# Nanobody variants against an SGNH hydrolase-type esterase domain

The target is an SGNH hydrolase-type esterase domain-containing protein from Candidatus Rokubacteria bacterium.

Target sequence: MTAEQMIAGLKQLAVRARTAGIKIFGGTLLPFENETFLPGAWTPAREKTRQAVNEWIREGGAFDAVIDFDQALRDPEHPTSMVPAYDCGDHLHPGDLGYTKMGDAIELKLFE

Starting nanobody, numbered sequentially along the chain rather than by an antibody scheme: EVQLVESGGGLVQAGGSLRLSCVASGISYIIVRMAWYRQPPGNERDWVATIAGRRTEYADSVKGRFTVSRDNAKNTLYLQMNSLEPEDTATYYCWDGFRDIWGQGTLVTVSS

Computed backbone of the complex, before any changes:
């Protein structure tokens, strides 16, 4: 799936939410370099796609607010991977601390 | 609670420049729509500029002289004000378009 295809899908969701009078929040995509869940799924081209989609989520103006999961969980030293402490071990899924960090990033203030 | 704190106001001579900042604290998400307003002494609050993602809009009176920008990593909204005129004298307010929350304001005085 290309960045364009993903963005088009997210735009359609945002339009439907707006038509229904529902607030819609965007969440950025987590890094997954070296993931072992689906061998060979990560490629440099797919990382470029993730970055393009995340840039659009942050900057495209479609959402009422953006939860930056990527920034919250990525390793500053290796930003295409999660902080090891947040990783369940497969470099794709958060572990307990990672899911706690994601939950903390979804502030209740968003729903007031 | 979300708090918006403006800074950078002061006294400046006509033709001068100032850069205002507005820091959003108490949240970890990105506020997608933010704006600057100003209230001249003895007058009503007037819209100055809006930013939503990358899209910017300006009041006719400030186009070409003022630039709104943001740094999402710092939750900070900026207003670069160039070629200032005495008519720009006002208290400048930052506005959160998601929550309808205002900052305390920062005073800009432009002298002849």
């Amino acid at each position: 799936m290309t960045a364009e295809q993903m963005i088009a899908g997210l735009k359609q969701l945002a339009v439907r939410a707006r038509t229904a009078g529902i607030k819609i929040f965007g969440g950025t995509l987590l890094p997954f370099e070296n993931e072992t869940f689906l061998p060979g799924a990560w490629t440099p081209a797919r990382e470029k796609t993730r970055q393009a989609v995340n840039e659009w989520i942050r900057e495209g103006g479609a959402f009422d607010a953006v939860i930056d999961f990527d920034q919250a969980l990525r390793d500053p030293e290796h930003p295409t991977s999660m902080v090891p402490a947040y990783d369940c071990g497969d470099h794709l899924h958060p572990g307990d601390l990672g899911y706690t960090k994601m939950g903390d990033a979804i502030e209740l203030k968003l729903f007031e | 609670e979300v708090q918006l704190v403006e800074s950078g106001g002061g006294l400046v001579q006509a033709g001068g420049s100032l850069r205002l900042s507005c820091v959003a604290s108490g949240i970890s998400y990105i506020i997608v729509r933010m704006a600057w307003y100003r209230q001249p002494p003895g007058n009503e609050r007037d819209w100055v500029a809006t930013i939503a993602g990358r899209r910017t809009e300006y009041a006719d009176s400030v186009k070409g002289r003022f630039t709104v920008s943001r740094d999402n990593a710092k939750n900070t909204l900026y207003l670069q004000m160039n070629s200032l005129e005495p008519e720009d004298t006002a208290t400048y307010y930052c506005w959160d378009g998601f929550r309808d929350i205002w900052g305390q304001g920062t005073l800009v005085t432009v002298s002849s």

All structures and binding effects described here come from computation, not measurement.

## The CDR3 and CDR2 loops

In our computational screen, R to H at position 99, in the binder's CDR3, is predicted to strengthen binding. The arginine hydrogen-bonds to the backbone of target K109 and E112 and rests against E112, whereas histidine only grazes K109. Meanwhile, V2 in the binder's framework comes to lie against K109. A shorter, mostly neutral side chain may let the rest of the binder settle around that lysine. This mutant becomes the parent sequence.

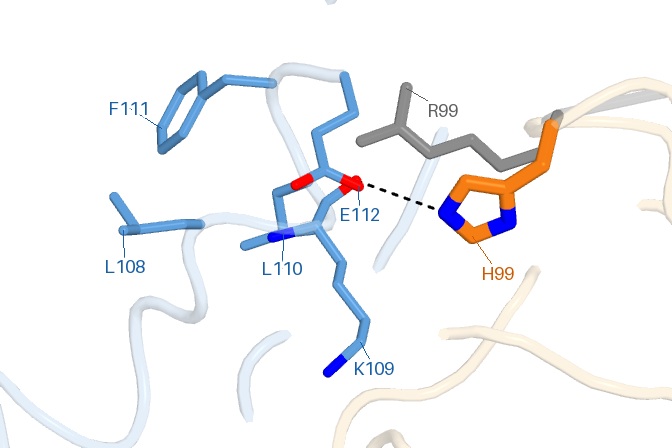
R to H at position 99 beside target K109 and E112, with the old side chain in gray, the new one in orange and target residues in blue. In every panel, a dashed line is a polar contact in that particular model; a bond that most other predictions lack is treated as absent in the text.

With R to K at position 54, in CDR2, predicted affinity stays about level with the parent sequence. Lysine preserves the salt bridge to target E55, along with the main-chain hydrogen bond and packing at E59. Either long, positive side chain seems to suit these glutamates, and the parent keeps R54.

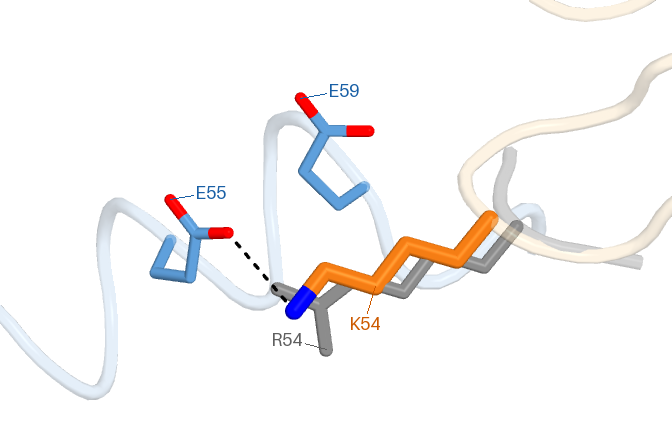
R to K at position 54, with target E55 and E59.

The mutant with R to D at position 55, next along CDR2, is modelled as a stronger binder than the parent sequence. The arginine donates a hydrogen bond to the backbone of target G60, while the aspartate makes no lasting contact with the target. The contacts do not explain the gain, though they suggest that this hydrogen bond is dispensable. D55 joins H99 in the parent.

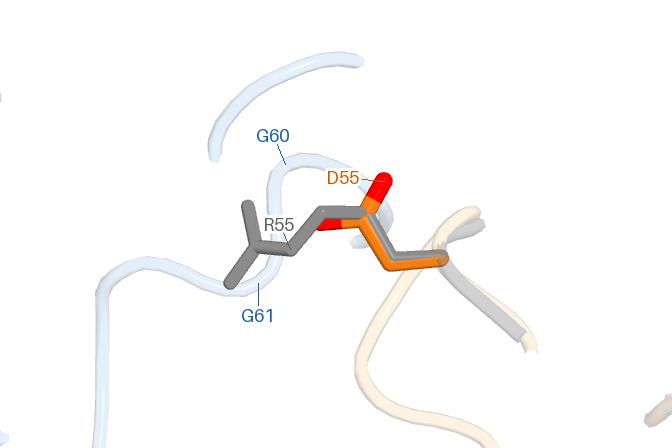
R to D at position 55, near target G60 and G61.

## Along CDR1

The screen predicts that I to P at position 27 greatly weakens binding. Isoleucine lies against target K109, whose long carbon chain offers a nonpolar surface. Proline gives that up and only brushes target E107. Its ring also constrains the backbone, which may distort the neighbouring stretch of CDR1. The parent retains I27.

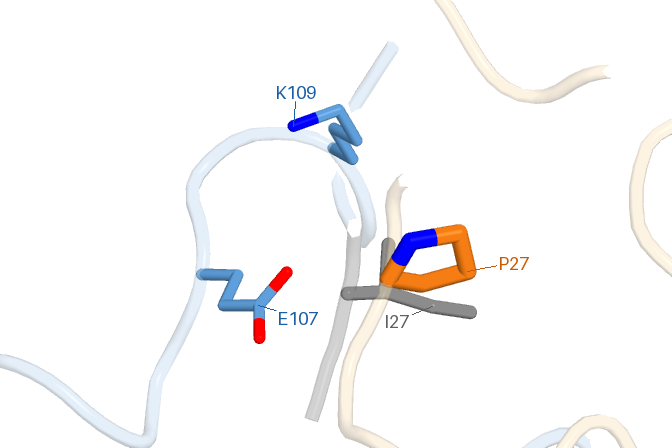
I to P at position 27, with target E107 and K109.

For Y to H at position 29, computed affinity falls far below that of the parent sequence. The tyrosine is nestled against target E107, K109 and L110, but the histidine mutant cannot be placed on the target with confidence, so its contacts are unknown. A smaller, more polar ring probably makes a poor cover for the leucine and the carbon chains flanking it.

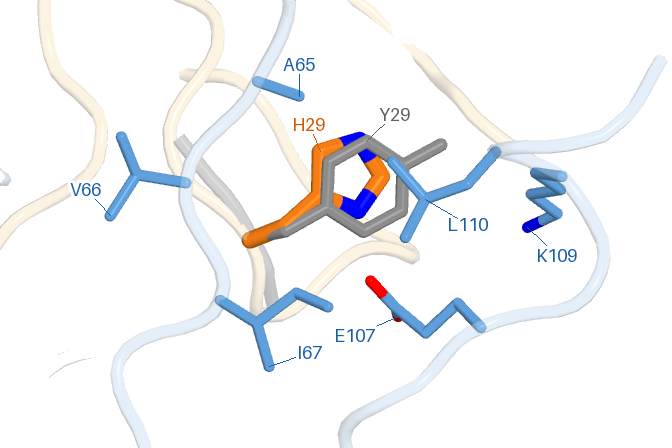
Y to H at position 29, with target residues including E107, K109 and L110.

The mutant carrying Y to Q at position 29 is also expected to be a much weaker binder than the parent sequence. Again, no reliable binding arrangement emerges. Glutamine can form hydrogen bonds but has no broad face to lay against target L110, which suggests that tyrosine's nonpolar surface is what counts. Y29 stays.

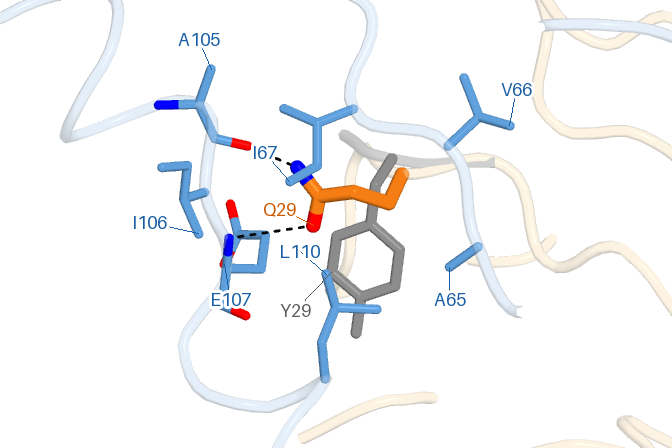
Y to Q at position 29, with target residues including I67, E107 and L110.

In the calculations, G to Y at position 26 leaves binding essentially unchanged. The glycine's backbone hydrogen bond to target K109 disappears, and the tyrosine makes only glancing contact with E107. The binder's neighbouring residues find new partners, however: the I27 backbone bonds to target E107, and S28 bonds to the backbone of target D68 and A105. The loop appears to trade one arrangement for a comparable one, and the replacement is not carried forward.

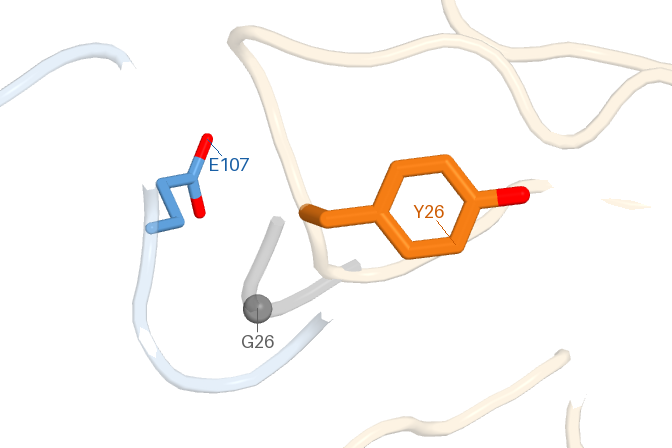
G to Y at position 26, beside target E107.

With I to Y at position 31, predicted affinity drops sharply from the parent sequence. The isoleucine has only marginal contact with target D64, yet the tyrosine mutant yields no dependable complex. So slight a contact does not account for the loss. The binder's flanking residues, I30 and V32, lie against the target around V66 and D64, and a bulky ring between them might disturb that fit. I31 is kept.

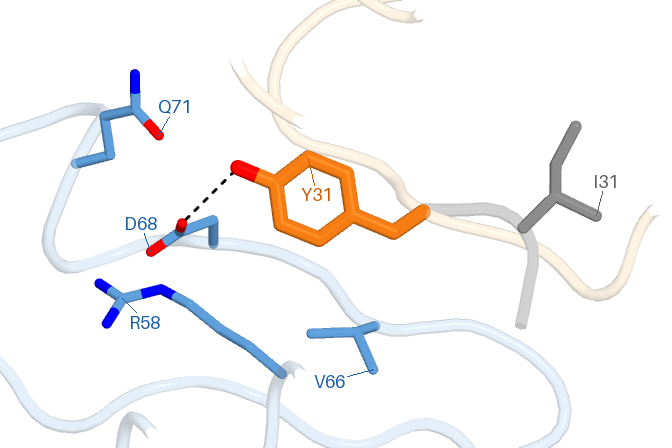
I to Y at position 31, with target R58, V66, D68 and Q71.

## The glutamate-facing parts of CDR2 and CDR1

The mutant with R to Q at position 54 is predicted to be a weaker binder than the parent sequence. Both residues pack against target E59 and share a main-chain hydrogen bond with it, so close contacts do not distinguish them. Even the earlier salt bridge to target E55 is absent in this parent. Since lysine was tolerated, the likely loss is the general attraction of a positive charge to these glutamates. R54 remains.

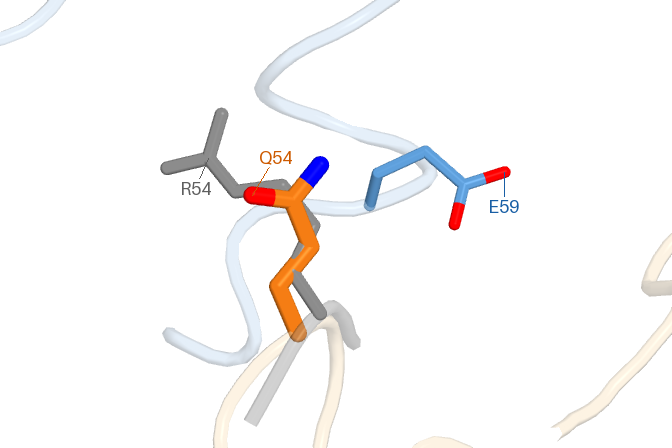
R to Q at position 54, beside target E59.

Our screen predicts that I to L at position 27 weakens binding, though less severely than proline. Leucine matches isoleucine in size and nonpolar character, yet it too loses the packing on target K109 and merely skims E107. Shape therefore seems to matter, with isoleucine's branch close to the backbone perhaps holding it against the lysine. The parent is unchanged.

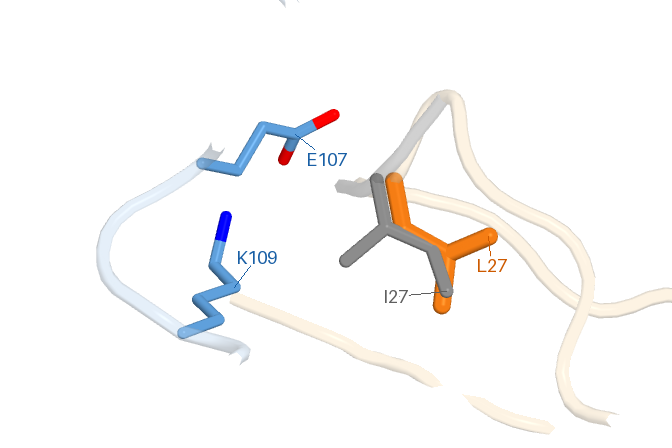
I to L at position 27, with target E107 and K109.

For Y to E at position 29, modelled affinity is far lower than in the parent sequence. As with histidine and glutamine, the way this mutant sits on the target is uncertain. Glutamate removes the ring that covers target L110 and would bring a negative charge near E107, a cost that nearby K109 apparently cannot offset. The replacement is discarded.

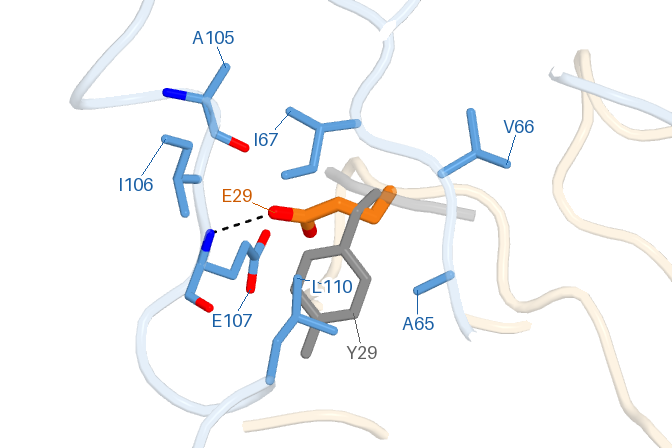
Y to E at position 29, with target residues including I67, E107 and L110.

## Positions 98 and 31, near target D64

The mutant with F to D at position 98, in CDR3, is computed to be a far weaker binder than the parent sequence. Phenylalanine sits against target K23, F25, D64 and L110, while the aspartate mutant has no trustworthy bound structure. A short, charged side chain would probably leave F25 and L110 uncovered and repel D64, even with K23 close by. It is not adopted.

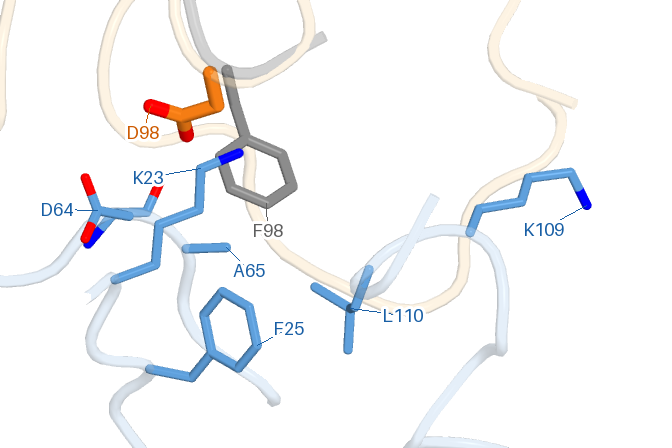
F to D at position 98, overlaid on the parent's pose, with target residues including K23, F25, D64 and L110.

In the screen, I to R at position 31 is predicted to weaken binding greatly. Arginine might seem a natural partner for target D64, which the isoleucine just reaches, but no convincing complex forms in the model. Tyrosine and arginine are both larger and more polar than isoleucine, so crowding or a change in loop shape could underlie both results. The contacts cannot settle this, and I31 stays.

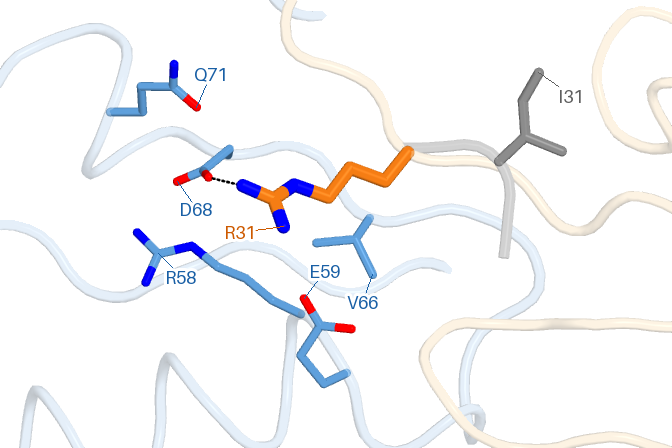
I to R at position 31, with target residues including R58, V66 and D68.

With F to L at position 98, predicted affinity improves over the parent sequence. Leucine keeps the packing against target K23 and F25, gives up that on D64 and L110, and adds a hydrogen bond from its backbone to K23. Next door, the binder's H99 now bonds to the backbone of target K109 and rests on E112. A smaller side chain that is still hydrophobic seems to let CDR3 seat more favorably. L98 enters the parent alongside D55 and H99.

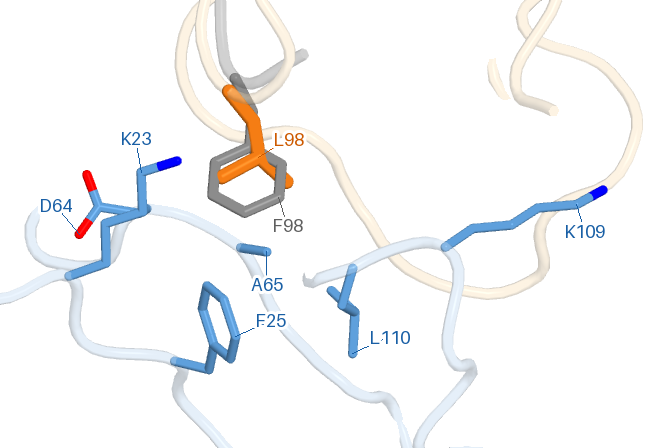
F to L at position 98, with target residues including K23, F25, D64 and L110.

## Around target E107 and K109

The mutant with Y to F at position 29 is modelled as binding about as well as the parent sequence. Phenylalanine lies against target E107, K109 and L110 just as tyrosine does. Taken with the histidine, glutamine and glutamate mutants, this suggests that the large, nonpolar ring does the work and the hydroxyl adds little. With no clear gain, the parent keeps Y29.

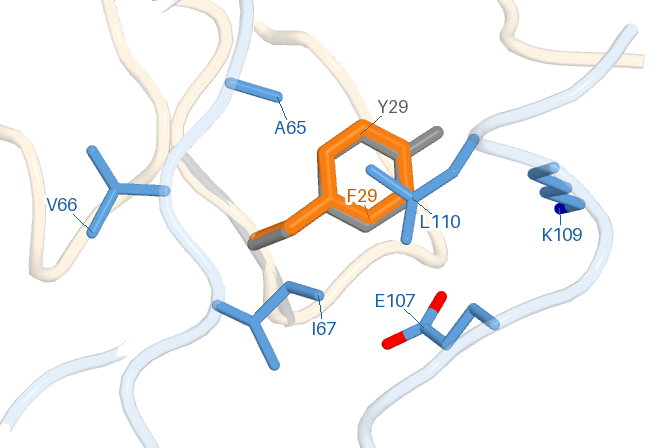
Y to F at position 29, with target residues including E107, K109 and L110.

Our calculations predict that H to R at position 99, which restores the starting residue, greatly weakens binding. Locally, arginine looks fine: it keeps the hydrogen bond to the target K109 backbone and the packing on E112, and it bonds to the E112 backbone too. The losses are in CDR1, where I27 and Y29 come off target K109 and V32 loses its main-chain hydrogen bond with target D64. As in the first mutant, the long, positive side chain seems to make its own contacts at the expense of others. H99 is retained.

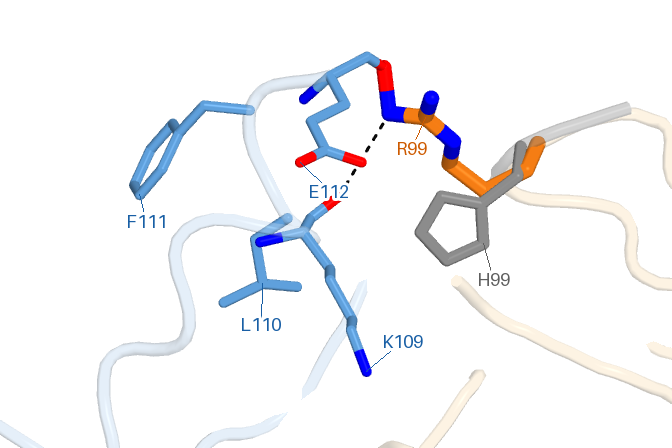
H to R at position 99, with the target stretch from K109 to E112.

For S to P at position 28, computed affinity is far below that of the parent sequence. Serine hydrogen-bonds to target E107 through its backbone and its side chain. Proline, which has neither an amide hydrogen nor a hydroxyl, leans on target A105 instead. The binder's Y29 picks up packing on target A65 and I67, but its V2, G26 and I27 all lose hold of K109. The serine thus appears to keep this whole segment in position, and it stays.

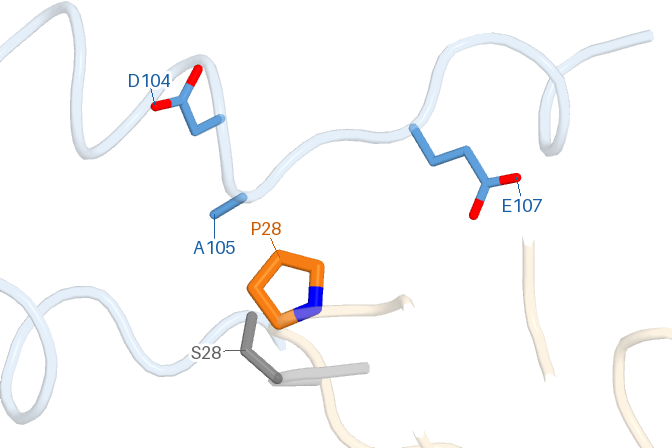
S to P at position 28, with target D104, A105 and E107.

## The whole interface

The best design overall combines R to D at position 55, F to L at position 98 and R to H at position 99. It is predicted to bind far more strongly than the starting nanobody, and its interface is modelled with confidence.

Final sequence: EVQLVESGGGLVQAGGSLRLSCVASGISYIIVRMAWYRQPPGNERDWVATIAGRDTEYADSVKGRFTVSRDNAKNTLYLQMNSLEPEDTATYYCWDGLHDIWGQGTLVTVSS

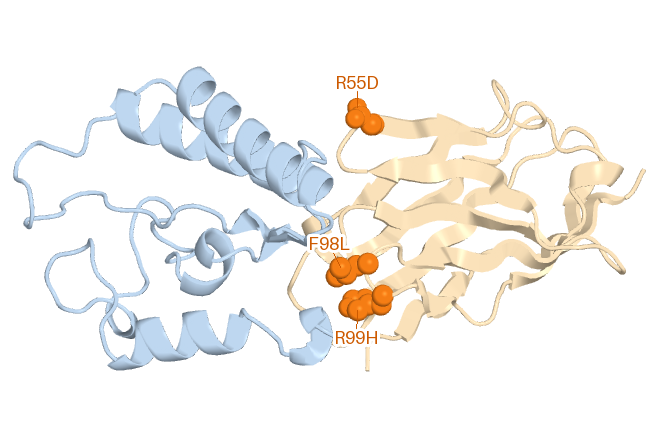
The final complex, with the target in pale blue, the binder in pale orange and the side chains that differ from the start as orange spheres.

The predictions favor a binder whose CDR1 carries much of the interface. Against target E107, K109 and L110, they call for isoleucine at position 27, a hydrogen-bonding serine at 28, and tyrosine or phenylalanine at 29, while position 26 accepts either glycine or tyrosine. Further along, the binder's I30 and V32 pair through their backbones with target V66 and D64, and its framework N72 bonds to target E59, although none of these positions was varied. Between I30 and V32, isoleucine is preferred over the larger residues tried.

In CDR3, the models favor a hydrophobic side chain at position 98 against target K23 and F25, with leucine ahead of phenylalanine, and histidine at 99 beside target K109 and E112. In CDR2, they favor a positive charge at position 54, near target E55 and E59, and aspartate over arginine at 55.

They argue against proline at binder positions 27 or 28, leucine at 27, histidine, glutamine or glutamate at 29, tyrosine or arginine at 31, glutamine at 54, aspartate at 98 and arginine at 99. Above all, they favor side chains that keep CDR1 seated against the target, even over ones that make more contacts of their own.